# Nanobody swaps against an Immunity protein 35 domain-containing protein

The surface this nanobody covered was an acidic patch with exposed hydrophobic side chains, formed by a loop and nearby helices. It belonged to an Immunity protein 35 domain-containing protein from Bacteroidota, possibly one domain of a longer chain. All structures and binding effects here were computed, not measured, and may be mistaken.

Target: MINIEQAKELVEGELKELEKRATRRLKIMESETIEFKFGWIFFYQSEEFVVTGNEDKMVGGNAPIIVDKFNSTVHITGTRRNEDFYLEKYCELRDNIDKFNEAIG

Starting nanobody: QVQLVESGGGLVQAGGSLRLSCGASGTDFTMDEMGWYRQASGKQRELVASITVDGGTNYADSVKGRFTISRDNAKNTVYLQMNSLKPEDTAVYYCKAALDKKGMGLVYWGQGTQVTVSS

Folding the sequences together gives this model.
Amino acid sequence: MINIEQAKELVEGELKELEKRATRRLKIMESETIEFKFGWIFFYQSEEFVVTGNEDKMVGGNAPIIVDKFNSTVHITGTRRNEDFYLEKYCELRDNIDKFNEAIG
Amino acid sequence: QVQLVESGGGLVQAGGSLRLSCGASGTDFTMDEMGWYRQASGKQRELVASITVDGGTNYADSVKGRFTISRDNAKNTVYLQMNSLKPEDTAVYYCKAALDKKGMGLVYWGQGTQVTVSS
């Protein structure tokens, strides 16, 4: 079972991959992190927005990221639904991740 | 989205008092449990006090008799009255709120407020 610092490292790795296609650096919005039964859901935004609050610097397509603390897996969600939807589907379909991805896709 | 906002931290002389507050916003649900944790520099975060929606309390042994936790369910707000403060109470104090929505076991944390007790 991993701790939140290890989970943040996994998310930061995902953000570095996303930054290869983005015009802005990305940063976890740590105050928005929600813990749940199987781990955490992380939110992120451009670093400039996180540091300065300048809404002109916000990026779109910033799907929240679920990290499972028991199996150390990382799951990018979506932007069309709220976090309750993604967490509920993950809890329901954790043991069948292909169906989870299909349900949120 | 649920957000926790802490207030009431600061610098105080040993033997003094502080009162911390933390309100939960962004939800119509009353939190099932609220509480305070603290983290001193270089140490792990530890429970200070917690309180259930029904008023059941739990205190760390190190604060029993000095700290009192209370809550206002209508405001989704938890309070920590800290009396007889000691230098070892110096830490960042974090608010925690828990909501067991559909078995998801949701836990929310505040950003923390610094409490510094000088000798």

Numbering runs sequentially along each chain, with no antibody scheme. The binder's CDR3 loop lay along target residues Ile34 to Lys37 and reached the helix bearing Asp84, Leu87, Glu88 and Cys91. Framework residues added hydrogen bonds to the target's Ser31, Glu32 and Glu35. Each mutant was built on and compared with the baseline, the best design up to that point.

## p.Lys101Leu

The binder's Lys101, in CDR3, formed a salt bridge with target Asp84. With p.Lys101Leu in place, the binder was predicted to underperform the baseline. Leucine only grazed Asp84, and losing the charge pair was the likely cost.

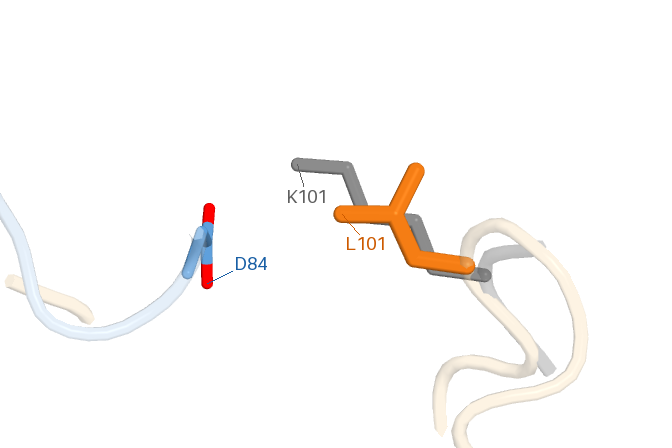
The p.Lys101Leu swap beside Asp84, with the old side chain gray, the new one orange and target residues blue. Each close-up shows one of several predicted models, with close polar atoms joined by dashes; the text follows the consensus of the predictions, so the two can differ.

## p.Tyr108Ser

Further along CDR3, Tyr108 rested against target Ile34. The p.Tyr108Ser swap was expected to lower affinity sharply. No reliable pose emerged, plausibly because small, polar serine could not replace the ring's hydrophobic cover.

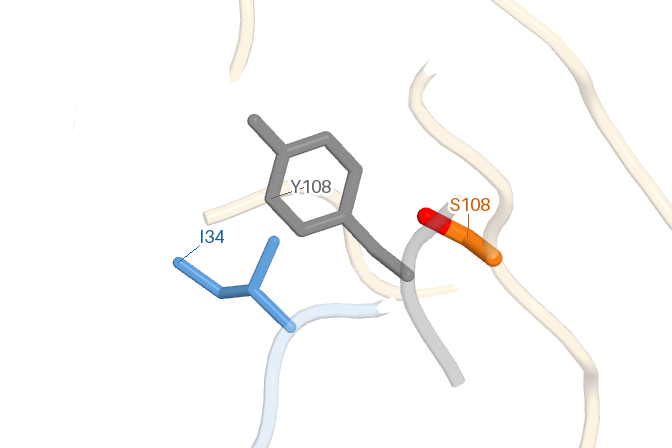
The p.Tyr108Ser swap with target Ile34.

## p.Val107Tyr

CDR3's Val107 packed against target Glu35, and their backbones shared a hydrogen bond. As for p.Val107Tyr, predicted binding suffered. Both contacts survived, but the binder's Gln3 lost its hydrogen bond to target Glu32. The bulkier side chain may have nudged the binder out of position.

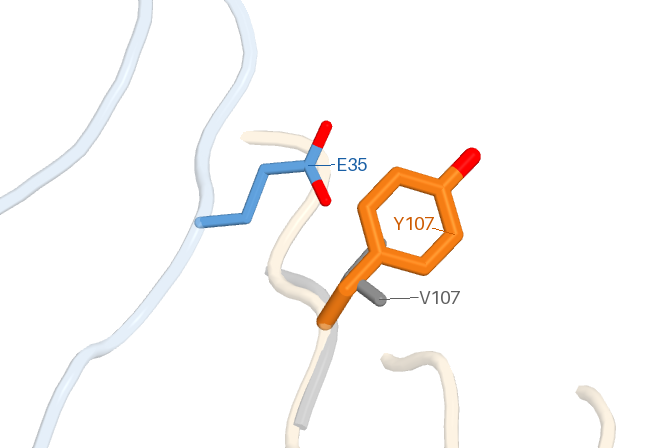
The p.Val107Tyr swap with target Glu35.

## p.Lys101Thr

This swap put a short polar residue in place of the lysine paired with target Asp84. The short version for p.Lys101Thr: much worse predicted binding. The model found no convincing pose. Like leucine, threonine lacked the positive charge that presumably helped anchor the loop.

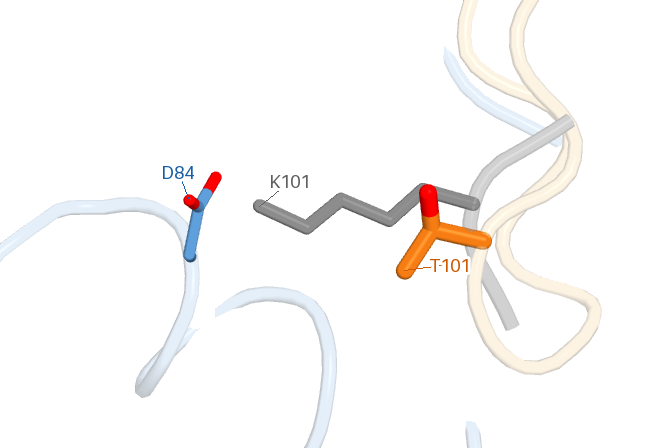
The p.Lys101Thr swap with target Asp84.

## p.Tyr108Val

Here the ring lying on target Ile34 gave way to a small hydrophobic group. The binder bearing p.Tyr108Val fell far below the baseline in the predictions. Its placement was uncertain, and hydrophobicity alone seemed insufficient at this position.

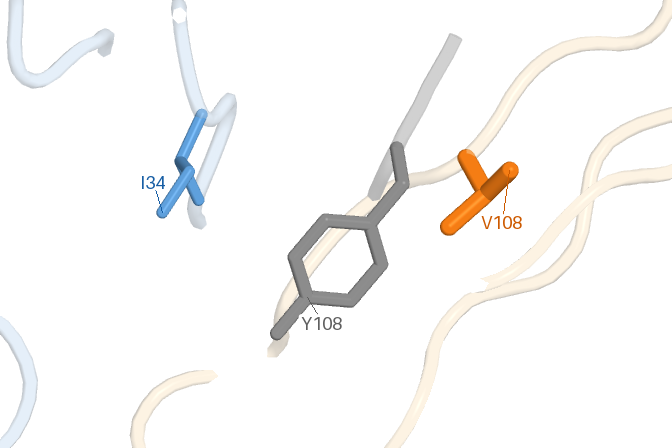
The p.Tyr108Val swap with target Ile34.

## p.Gly103Ser

Gly103 in CDR3 only brushed target Lys37. With p.Gly103Ser in place, the modelled binder appeared weaker than the baseline. Serine made the same faint contact, so the contacts did not explain the drop. The loop may have benefited from glycine's backbone freedom.

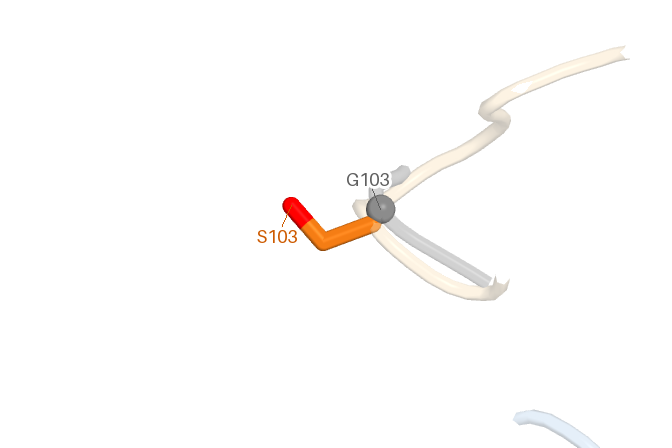
The p.Gly103Ser swap, with no target residue near enough to draw.

## p.Tyr108Ile

Isoleucine offered a larger aliphatic replacement for the tyrosine on target Ile34. The p.Tyr108Ile swap was expected to reduce affinity greatly. Again there was no trustworthy pose, suggesting that a branched chain could not stand in for a broad, flat ring.

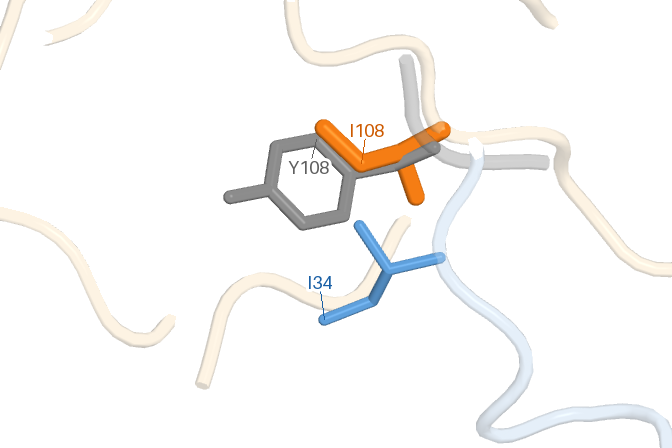
The p.Tyr108Ile swap with target Ile34.

## p.Gly105Phe

CDR3's Gly105 made glancing contact with target Glu35, Phe36 and Lys37. In the case of p.Gly105Phe, computed binding suffered badly. No dependable complex was obtained. A large hydrophobic ring may have been hard to accommodate so close to the target's loop.

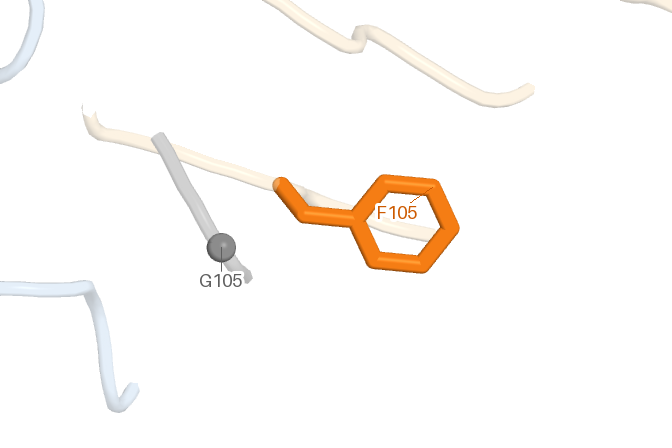
The p.Gly105Phe swap, with no target residue near enough to draw.

## p.Gly105Arg

This mutant placed a long, positive side chain where glycine had skimmed target Glu35 to Lys37. The short version for p.Gly105Arg: binding was predicted to be far weaker. The pose was unresolved. Although the patch was acidic overall, this position bordered the target's Lys37, which could have repelled arginine.

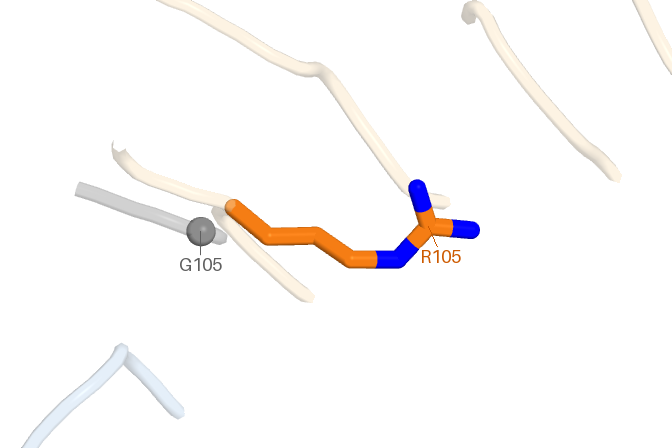
The p.Gly105Arg mutant laid onto the earlier design's pose, with no target residue near enough to draw.

## p.Val107Arg

Arginine replaced the valine that met target Glu35 through packing and a backbone hydrogen bond. The binder bearing p.Val107Arg underperformed the baseline in the predictions.

It also docked differently. Arg107 left Glu35, lay against the target's Phe43 and Pro64, hydrogen-bonded to the backbone of Gly78 and Arg81, and formed a salt bridge with Glu83. These contacts belonged to another pose and apparently did not make up for the original arrangement.

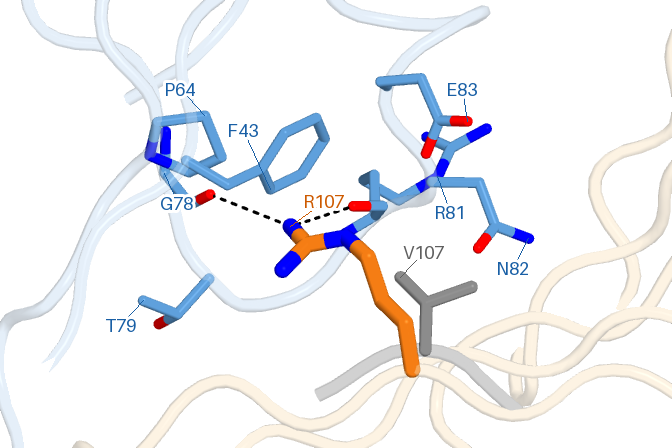
The p.Val107Arg swap, with the old binder laid onto the new pose, among target Phe43, Pro64, Gly78, Arg81 and Glu83.

## p.Leu106Glu

Leu106 in CDR3 lightly touched target Ile34, Glu35, Phe36, Asp84 and Leu87. With p.Leu106Glu in place, the binder was predicted to trail the baseline by a wide margin. It had no credible pose. A carboxylate was probably unwelcome among hydrophobic side chains and close to the target's own acids.

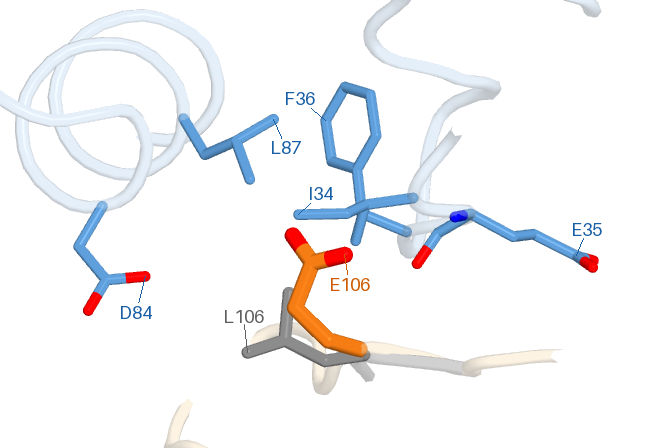
The p.Leu106Glu mutant laid onto the earlier design's pose, beside target Ile34, Glu35, Phe36, Asp84 and Leu87.

## p.Tyr108Trp

This swap exchanged the tyrosine on target Ile34 for a larger aromatic residue. The p.Tyr108Trp swap was expected to raise affinity, and the mutant became the baseline. Tryptophan kept the same partner, probably covering it better with its wider ring system. That reading also fitted the losses with serine, valine and isoleucine.

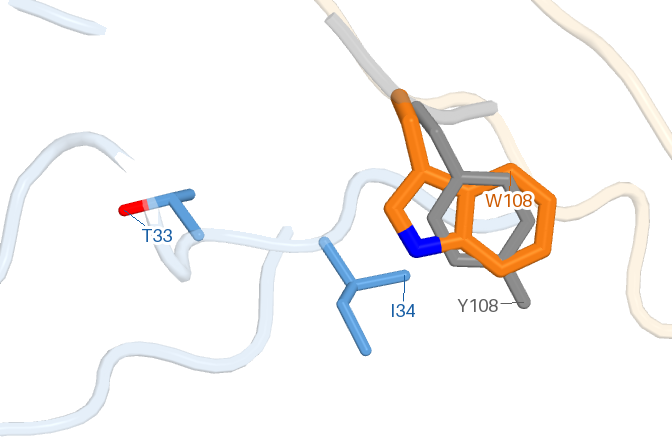
The p.Tyr108Trp swap with target Thr33 and Ile34.

## p.Gly105Ala

On the Trp108 baseline, this swap added just a methyl group to the glycine bordering target Glu35 to Lys37. As for p.Gly105Ala, predicted binding deteriorated steeply. No firm pose was found, so excess bulk seemed an incomplete explanation for the earlier results here. Backbone preferences may also have mattered.

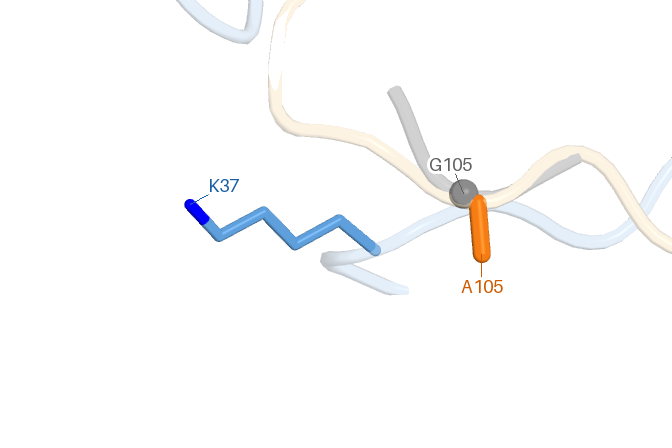
The p.Gly105Ala mutant laid onto the earlier design's pose, beside target Lys37.

## p.Gly105Val

Valine brought a branched hydrophobic group to the same glycine, with its faint contacts along the target's loop. The short version for p.Gly105Val: much poorer computed binding. The model could not place this mutant reliably. Valine may have restricted the backbone while offering nothing to the charged residues nearby.

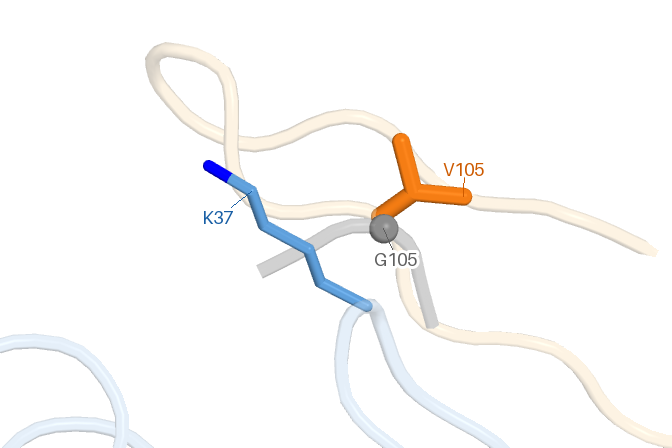
The p.Gly105Val mutant laid onto the earlier design's pose, beside target Lys37.

## p.Gly105Asp

Aspartate introduced a short acidic side chain where glycine had just reached target Glu35, Phe36 and Lys37. The binder bearing p.Gly105Asp outperformed the baseline in the predictions and replaced it, keeping Trp108.

Asp105 packed against Lys37. Opposite charges may have helped, although no salt bridge was modelled. Aspartate also tolerates some glycine-like turn conformations better than most residues. Either could explain why it differed from alanine, valine, phenylalanine and arginine.

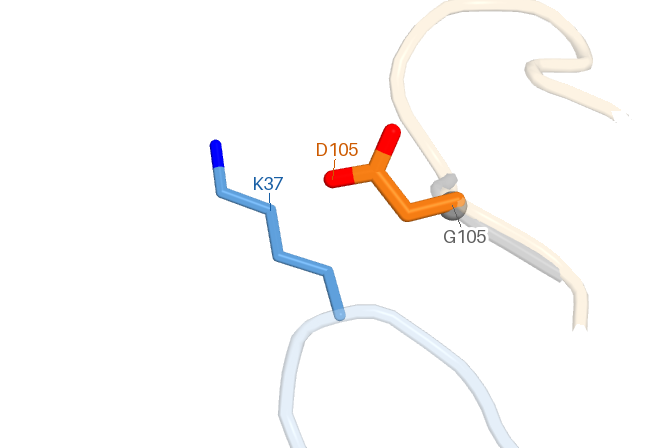
The p.Gly105Asp swap with target Lys37.

## p.Leu106Tyr

With Asp105 and Trp108 retained, tyrosine replaced the leucine loosely touching target Ile34, Glu35, Phe36, Asp84 and Leu87. With p.Leu106Tyr in place, the modelled binder appeared far weaker than the baseline.

Tyr106 packed against all of those except Glu35 and hydrogen-bonded to Asp84, but the binder's Trp108 lost its contact with Ile34. The new ring seemed to have gained its contacts at the expense of a more valuable one.

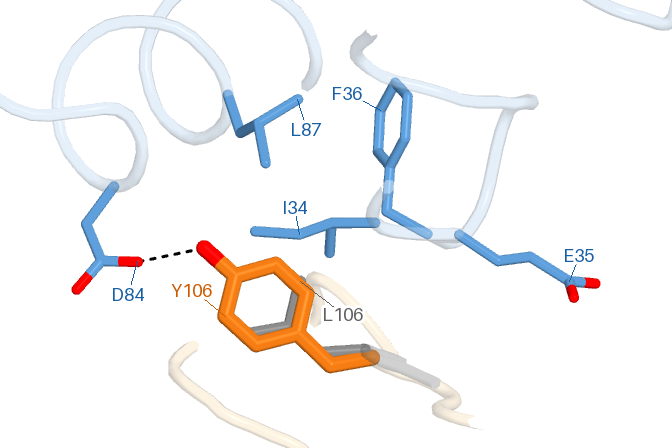
The p.Leu106Tyr swap with target Ile34, Glu35, Phe36, Asp84 and Leu87.

## p.Val107Ala

This swap trimmed the valine that lay against target Glu35 and bonded to its backbone. The p.Val107Ala swap was expected to increase affinity and was kept alongside Asp105 and Trp108.

Alanine preserved both interactions, so the contacts alone did not explain the gain. Given the losses with tyrosine and arginine, a smaller side chain may have let the two backbones settle together more easily.

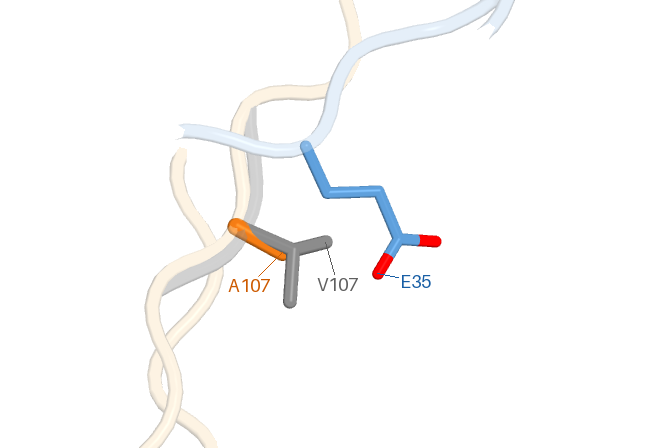
The p.Val107Ala swap with target Glu35.

## The p.Gly105Asp/p.Val107Ala/p.Tyr108Trp design

This triple mutant was the best overall. Its predicted binding was far better than the starting nanobody's, and its interface was modelled with confidence.

Final nanobody: QVQLVESGGGLVQAGGSLRLSCGASGTDFTMDEMGWYRQASGKQRELVASITVDGGTNYADSVKGRFTISRDNAKNTVYLQMNSLKPEDTAVYYCKAALDKKGMDLAWWGQGTQVTVSS

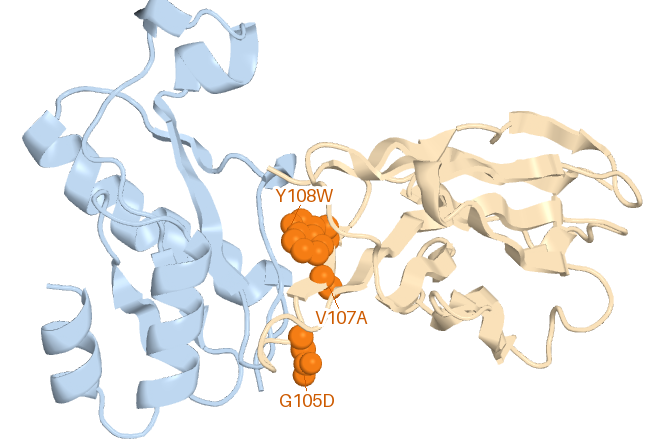
The whole final complex, with the target pale blue, the binder pale orange and the changed side chains as orange spheres.

## What this target wanted from a binder

The predictions favored a CDR3 held along the target's loop by backbone hydrogen bonds, from binder Ala107 to Glu35 and from Met104 to Lys37. Around these, they favored a large aromatic at binder position 108 over Ile34, a small residue at 107, aspartate at 105 beside Lys37, and a positive charge at 101 facing Asp84. Leucine at 106 and glycine at 103 beat the alternatives tried.

Other contacts persisted but were never tested by a swap. Binder Lys102 paired with target Glu88, and Met104 covered Leu87, Glu88 and Cys91. In the framework, Gln1 and Gln3 met target Glu32, while Trp109 hydrogen-bonded to Glu35.

The predictions argued against removing the charge at 101, putting hydrophobic or positive side chains at 105, using an acid or a bulky ring at 106, enlarging 107, or giving up the aromatic at 108. Extra contacts did not pay when they came with a changed pose or the loss of the ring on target Ile34.